# Nanobody variants against a DUF1330 domain-containing protein

The target was a DUF1330 domain-containing protein: MTQTNAIILSFDADKAEEFERLFEKEVLPLWRRFKAEGKFVSASLTPVQDGNQGKRGVRDYILHVEVPSMSEHEAFDTNPDFTRFLPKAQEMQVAEPLVFLGQTLFQV

The starting nanobody, numbered sequentially rather than by an antibody scheme: QLQLVESGGGLVQAGGSLRLSCTASGSTYLMGWFRQGPGKEREFVAYISSSDGSTYYADSVKGRFTISRDNAKNTLYLQMNSLKSEDTAVYYCAALTLSLAGYFVWGKGTRVTVSS

Predicted complex (target, then binder):
Amino acid sequence: MTQTNAIILSFDADKAEEFERLFEKEVLPLWRRFKAEGKFVSASLTPVQDGNQGKRGVRDYILHVEVPSMSEHEAFDTNPDFTRFLPKAQEMQVAEPLVFLGQTLFQV
Amino acid sequence: QLQLVESGGGLVQAGGSLRLSCTASGSTYLMGWFRQGPGKEREFVAYISSSDGSTYYADSVKGRFTISRDNAKNTLYLQMNSLKSEDTAVYYCAALTLSLAGYFVWGKGTRVTVSS
């Protein structure tokens, strides 16, 4: 059984491209390393394009990580490269993230 | 509603020492210190893992600063030795918790001023 962690991130729409560039530069290499080491099953960041929760001036993202257990997600979150990134991203966020954690029930 | 309260900041001469404290109101899986100097972005200083006590330091403070935690008091410490003028900053306690995974909770900060 794997662990699915789904997080909704809300950013100032005027800063969304800056956040995406920062993520690509500082987080994506770490995601690739964790995937290659078997610590992530999958990880993705998806800008929300449509839905019933949109707010003016806000860009939402779906961050989805599947890991073998929460230990691997905690190891990622405590990695110095990620903890160095976090405050920079948080300055661009307009709200606390919505965090959903659960064991994957079905997967293909 | 994790809350973090820092203390221990002040004015100190270069070469001196200070000890910062941060008390947390709940469980964390990472606690650490960041700082923001005048006109600068907030930067990482040190962290300690709640699970195995592993520590990590920014290169600029390695060998001079020591992070530690008293689990009984739920209190994080930063012992700062051999202080330099470039250590002048507001120091922020920061924590990660499962209910806000991947999002730091911050204290209000404590000011450290290092005079020559």

Every effect reported here was computed from a predicted interface, so neither structures nor outcomes were measured.

## 1. S99N, A101P and G102P

With S99N, A101P and G102P in the nanobody's CDR3 loop, computed binding went down. The original residues had only grazed the target: S99 at V99, A101 at I7 and V99, and G102 at D77, F82 and L86. The variant could not be placed reliably, leaving the cause open, and the starting design remained the current lead.

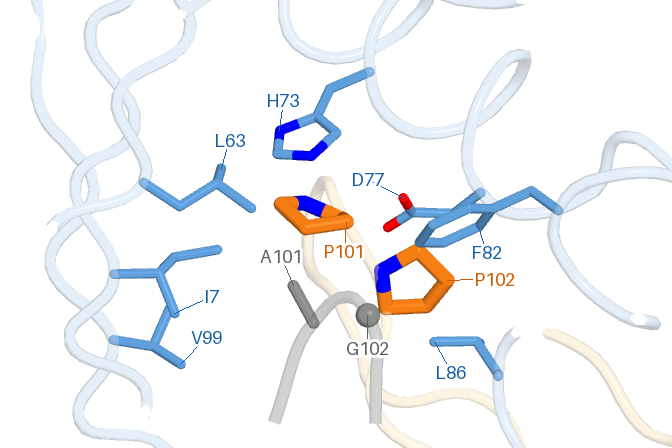
A101P and G102P overlaid on the earlier pose near target I7, D77 and V99, with old side chains gray, new ones orange and target residues blue. In every panel, a dashed line is a polar contact in that particular model; a bond that most other predictions lack is treated as absent in the text.

## 2. Y56L, L96F and S99F

Combining Y56L, at the end of CDR2, with L96F and S99F in CDR3 was expected to hurt. Y56 had rested against target P80 and L96 against target D77. Two phenylalanines may have crowded the loop, but the predicted arrangement was too uncertain to tell. None of the three was kept.

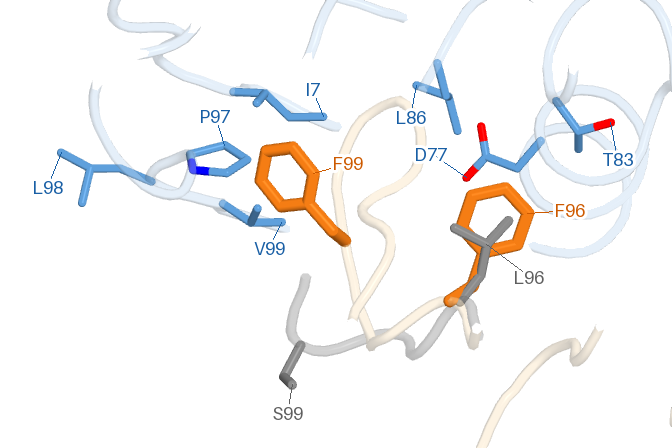
S99F and L96F overlaid on the earlier pose near target D77, L86 and V99.

## 3. L98R and A101P

Computed binding rose sharply with L98R and A101P. L98 had only skimmed target M70, V99 and L101, whereas arginine lay against target E74, a helix residue, and formed a salt bridge with it. P101 settled against target M70, H73 and V99, where alanine had made little contact. Charge pairing and a rigid nonpolar ring could both have contributed, though their shares were not separated. This variant became the current lead.

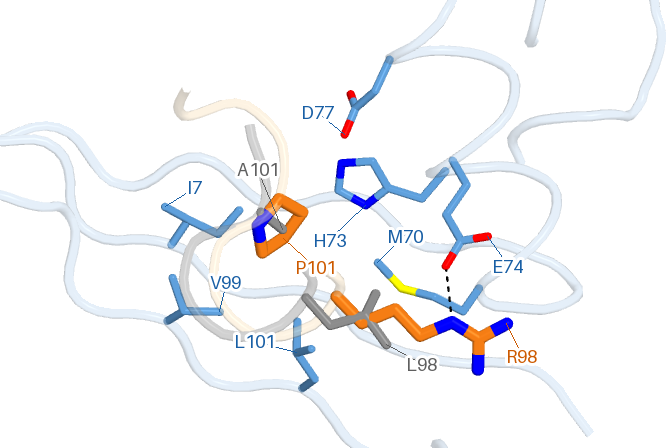
L98R and A101P with target M70, H73, E74 and V99.

## 4. R98Y

The single mutation R98Y came out behind in the prediction. Tyrosine still reached target E74, but a hydrogen bond replaced the salt bridge and packing, and binder P101 lost its contact with target M70. A neutral donor was apparently a poorer partner for this carboxylate than arginine, which stayed.

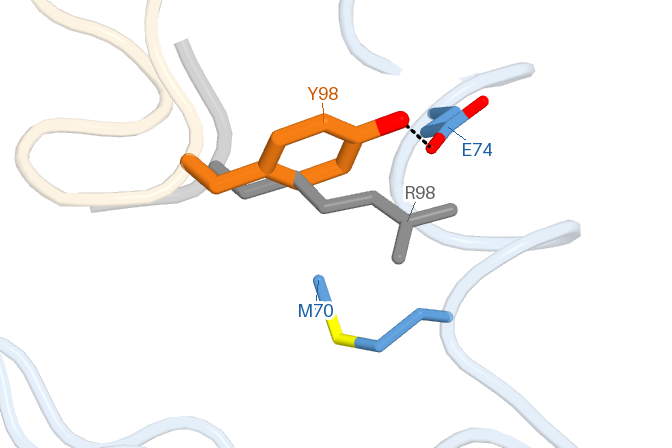
R98Y beside target M70 and E74.

## 5. R98P, P101F and F104R

Together, R98P, P101F and F104R sent computed binding far down. The complex could not be modelled with confidence, but the mutations removed much that the current lead used: the charge facing target E74, the proline against target M70, H73 and V99, and the aromatic ring on target T83, L86 and P87. Any of these losses could have mattered, and the variant was dropped.

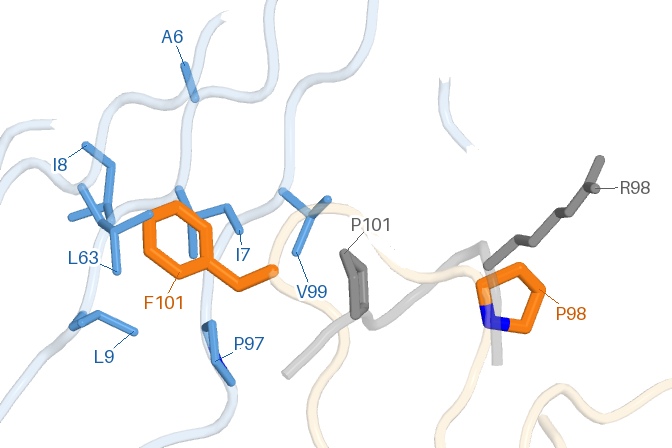
P101F and R98P overlaid on the earlier pose near target I7, P97 and V99.

## 6. S49V, L100R and Y103W

A variant carrying S49V in CDR2 with L100R and Y103W in CDR3 came out ahead in the prediction. Serine had lacked a steady partner, but valine packed against target T78, as binder Y29 now did too. R100 traded leucine's contact with target P97 for a salt bridge to neighbouring E96. W103 covered the same target residues as tyrosine: Q90, Q93, E96 and P97. All three mutations entered the current lead, with their individual effects unresolved.

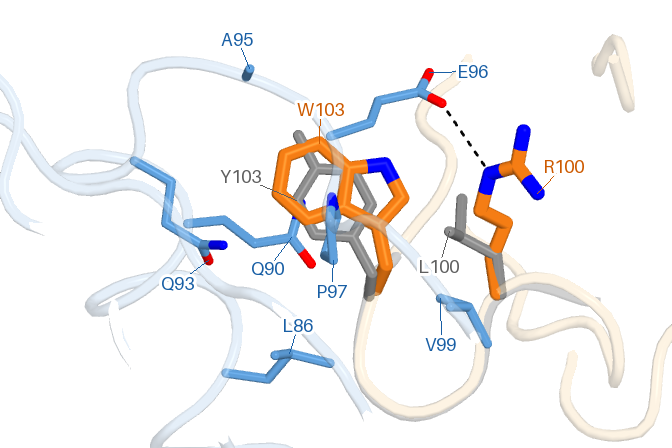
L100R and Y103W with target Q90, Q93, E96 and P97.

## 7. W103K

W103K alone was expected to hurt badly. Tryptophan had spread across target Q90, Q93, E96 and P97, where a helix gives way to a loop, and with lysine no dependable binding mode emerged. Despite the nearby glutamate, this patch seemed to need a broad ring more than another positive charge. The current lead was unchanged.

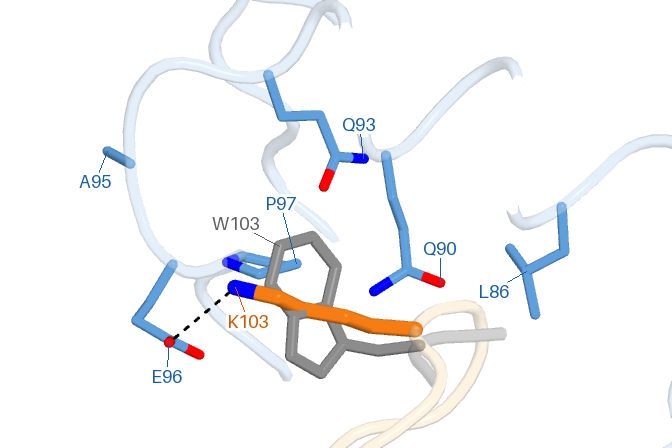
W103K near target Q90, Q93, E96 and P97.

## 8. S99M, R100Y and W103Y

Computed binding fell steeply with S99M, R100Y and W103Y. M99, like serine, hardly reached target V99, and Y103 kept the tryptophan's contacts while adding target A95. Y100 gave up the salt bridge to target E96 and lay instead against M70, H73 and L101. Binder L96 gained packing with target L86, while binder Y47 lost its packing with target T78. The added contacts apparently did not repay the losses, and the variant was set aside.

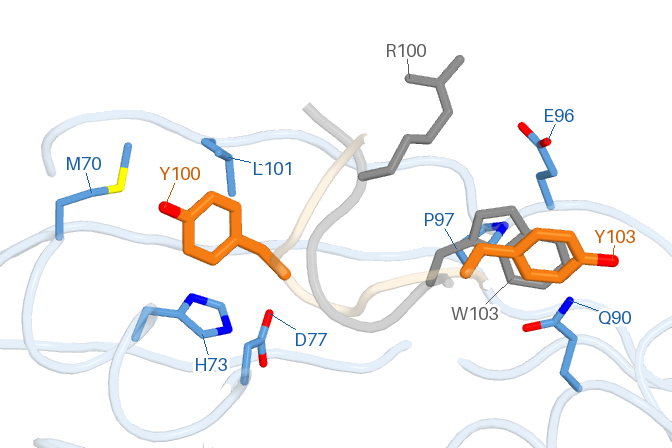
R100Y and W103Y with target M70, H73, Q90 and E96.

## 9. W103Y

On its own, W103Y raised computed binding. Tyrosine covered the same four target residues as tryptophan, and binder R100 now packed against target E96 as well as pairing with its charge. Perhaps the smaller ring gave the arginine room to settle. This variant became the current lead.

The result suggested that the gain in variant 6 came from S49V, L100R or both, and it traced the loss in variant 8 to S99M, R100Y or both.

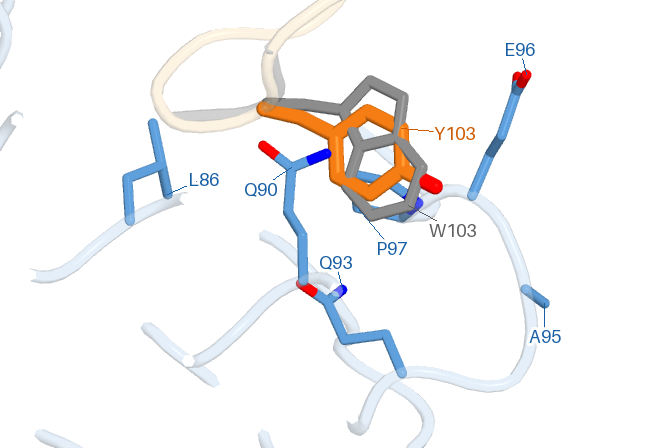
W103Y among target Q90, Q93, E96 and P97.

## 10. Y29N, Y47K and Y103W

The prediction put Y29N, Y47K and Y103W far behind the current lead. Y29, in CDR1, had lain across target E74, D77 and T78 and hydrogen-bonded to D77. Y47, at the start of CDR2, had touched target T78 and T83 and hydrogen-bonded to the T78 backbone. The variant had no trustworthy placement and was discarded. Since W103 had been accommodated before, losing the other two tyrosines seemed the larger problem.

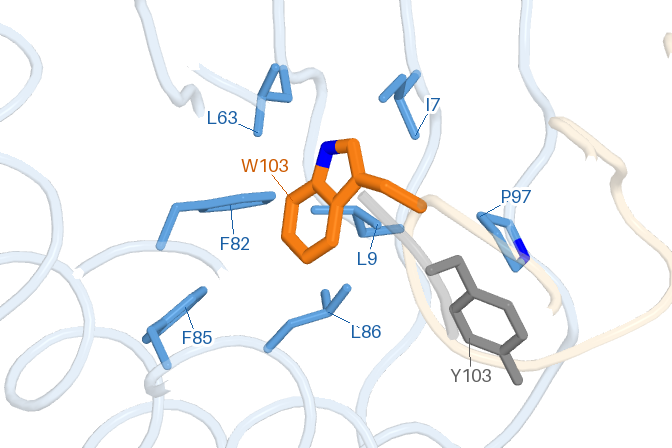
Y103W with target F82, F85, L86 and P97.

## 11. L30T, Y47T and R100N

L30T, Y47T and R100N lowered computed binding greatly. Each shorter side chain was left with only glancing contact. T30 lost leucine's packing against target T78, T47 lost the hydrogen bond to that residue's backbone, and N100 could not replace the salt bridge to target E96. A new contact between binder framework residue F44 and target R84 evidently did not compensate, so the current lead stood.

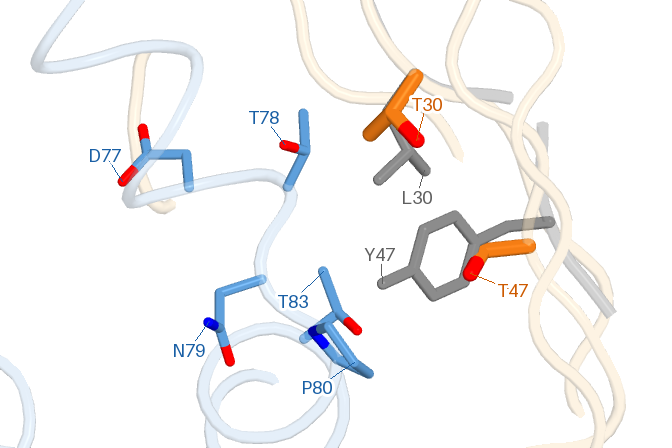
L30T and Y47T near target T78, P80 and T83.

## 12. Y103S

Y103S was expected to hurt. Serine only brushed target L86, Q90 and P97, leaving the tyrosine's patch largely uncovered. The effects spread: binder R100 lost packing with target E96, binder Y47 lost it with target T78, and binder P101 exchanged target V99 for L101. The ring probably helped seat the wider interface, and it was retained.

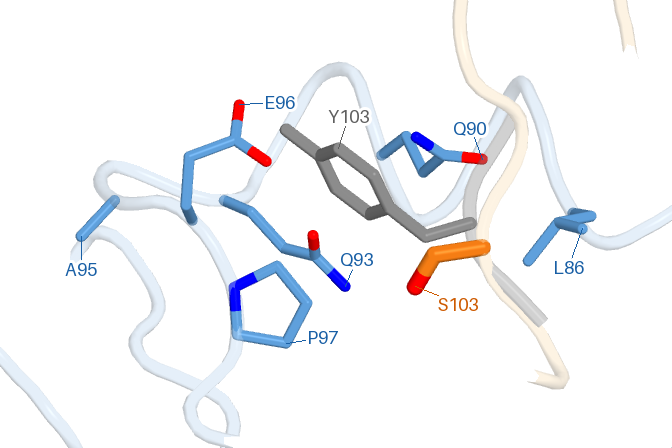
Y103S facing target L86, Q90, Q93 and P97.

## 13. G102M, Y103F and F104N

A large drop in computed binding followed G102M, Y103F and F104N. In the current lead, the backbones of G102 and F104 hydrogen-bonded to target D77 and Q90, respectively, and the F104 ring lay along the target helix at T83, L86 and P87. Adding bulk at the glycine or removing that ring could have disturbed the fit, but the new geometry was too uncertain to interpret. The variant was not kept, and it said little about Y103F alone.

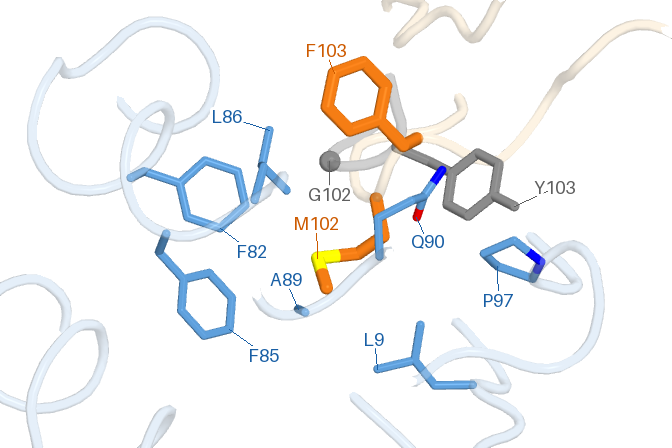
G102M and Y103F with target F82, L86, Q90 and P97.

## 14. Y29N, G102D and Y103N

The variant with Y29N, G102D and Y103N came out far behind in the prediction. D102 kept the backbone bond to target D77, packed against I7, H73 and F82, and hydrogen-bonded to H73, but it also brought a negative charge close to D77. N103 hydrogen-bonded to target Q90 and Q93 while covering less surface, and N29 retained only target E74. Binder Y47, R100 and P101 each lost some packing. Repulsion and lost aromatic surface plausibly outweighed the new bonds, and the current lead held.

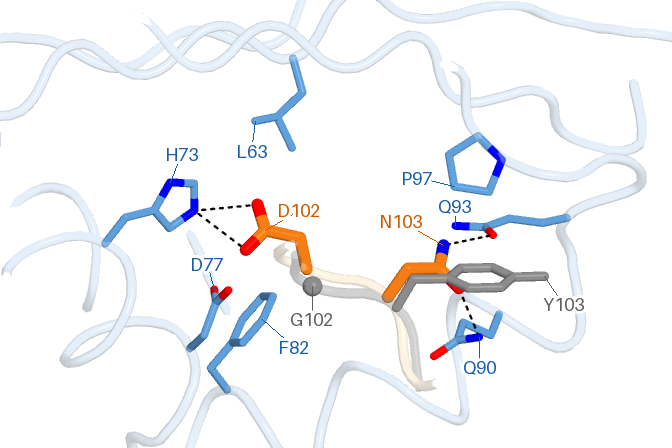
G102D and Y103N with target H73, D77, Q90 and Q93.

## 15. R100G and G102P

Pairing R100G with G102P was expected to hurt severely. G100 had no lasting contact to replace the salt bridge with target E96. P102 packed against target I7 and F82, but the backbone bond to D77 disappeared, consistent with proline's lack of an amide hydrogen. CDR3 appeared to shift: its L96 moved from target D77 to L86, and its P101 left target M70 and H73 while gaining P97. Neither mutation was carried forward.

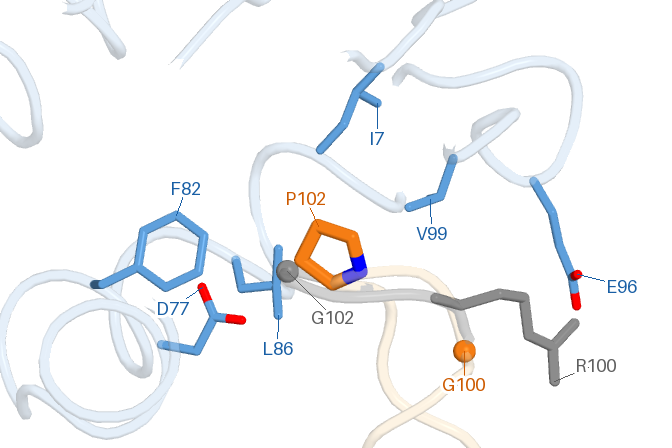
R100G and G102P near target I7, D77, F82 and E96.

## 16. Y29R, L96F and R98K

With Y29R, L96F and R98K, computed binding went down by a wide margin. R29 formed a salt bridge with target D77 but lost the tyrosine's broad packing, while F96 touched D77 as leucine had. K98 kept the positive charge yet lost arginine's hold on target M70 and E74, only grazing L101. Binder P101 also left target M70 and H73, and binder G102 lost its backbone bond. Matching charges seemed insufficient without matching shape, and the variant was dropped.

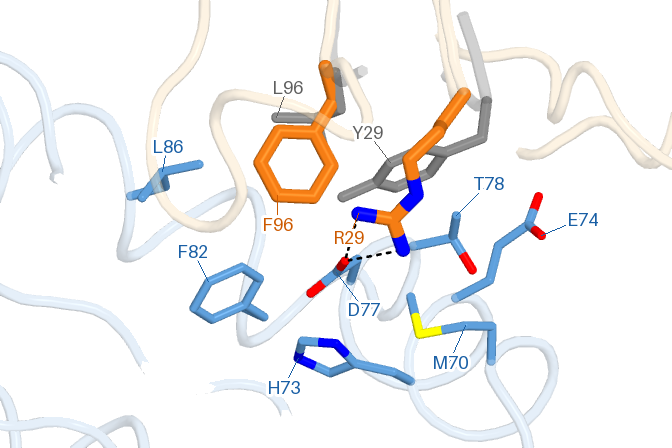
Y29R and L96F beside target E74, D77 and T78.

## The final design and what the target favors

The best design was variant 9, which carried S49V, L98R, L100R and A101P and came out far ahead of the start, with a confidently predicted interface: QLQLVESGGGLVQAGGSLRLSCTASGSTYLMGWFRQGPGKEREFVAYIVSSDGSTYYADSVKGRFTISRDNAKNTLYLQMNSLKSEDTAVYYCAALTRSRPGYFVWGKGTRVTVSS

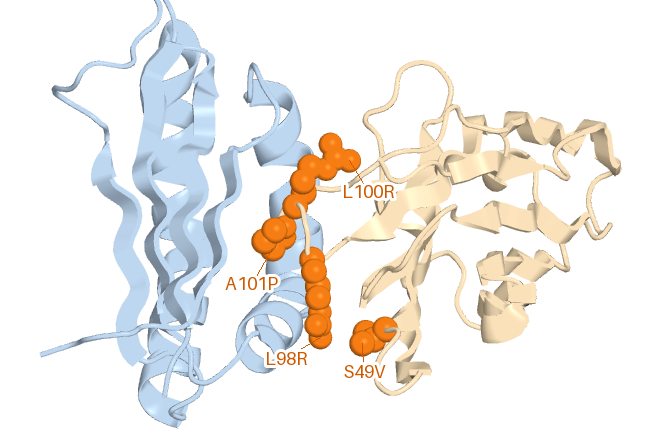
The whole final complex, with the target pale blue, the binder pale orange and the side chains that differ from the start as orange spheres.

The predictions favored a CDR3 with arginines at 98 and 100, paired with target E74 and E96, and a proline at 101 against target M70, H73 and V99. They favored tyrosine at binder position 103, over tryptophan and serine, to cover target Q90, Q93, E96 and P97. Single mutations supported the choices at 98 and 103, whereas the other preferences rested on combined changes.

The preferred binder also kept glycine at 102, with its backbone bonded to target D77, and phenylalanine at 104 along the target helix. Around target D77 and T78, it used hydrogen-bonding tyrosines at 29 and 47 and aliphatic side chains at 30, 49 and 96. Binder Y56 covered target P80, and the untested F34 and W106 met target P87.

The predictions argued against removing either arginine, putting small polar or charged residues in place of the interface aromatics, and crowding binder position 102, particularly with an acid beside target D77. Extra hydrogen bonds or salt bridges did not rescue computed binding in variants that gave up this packing.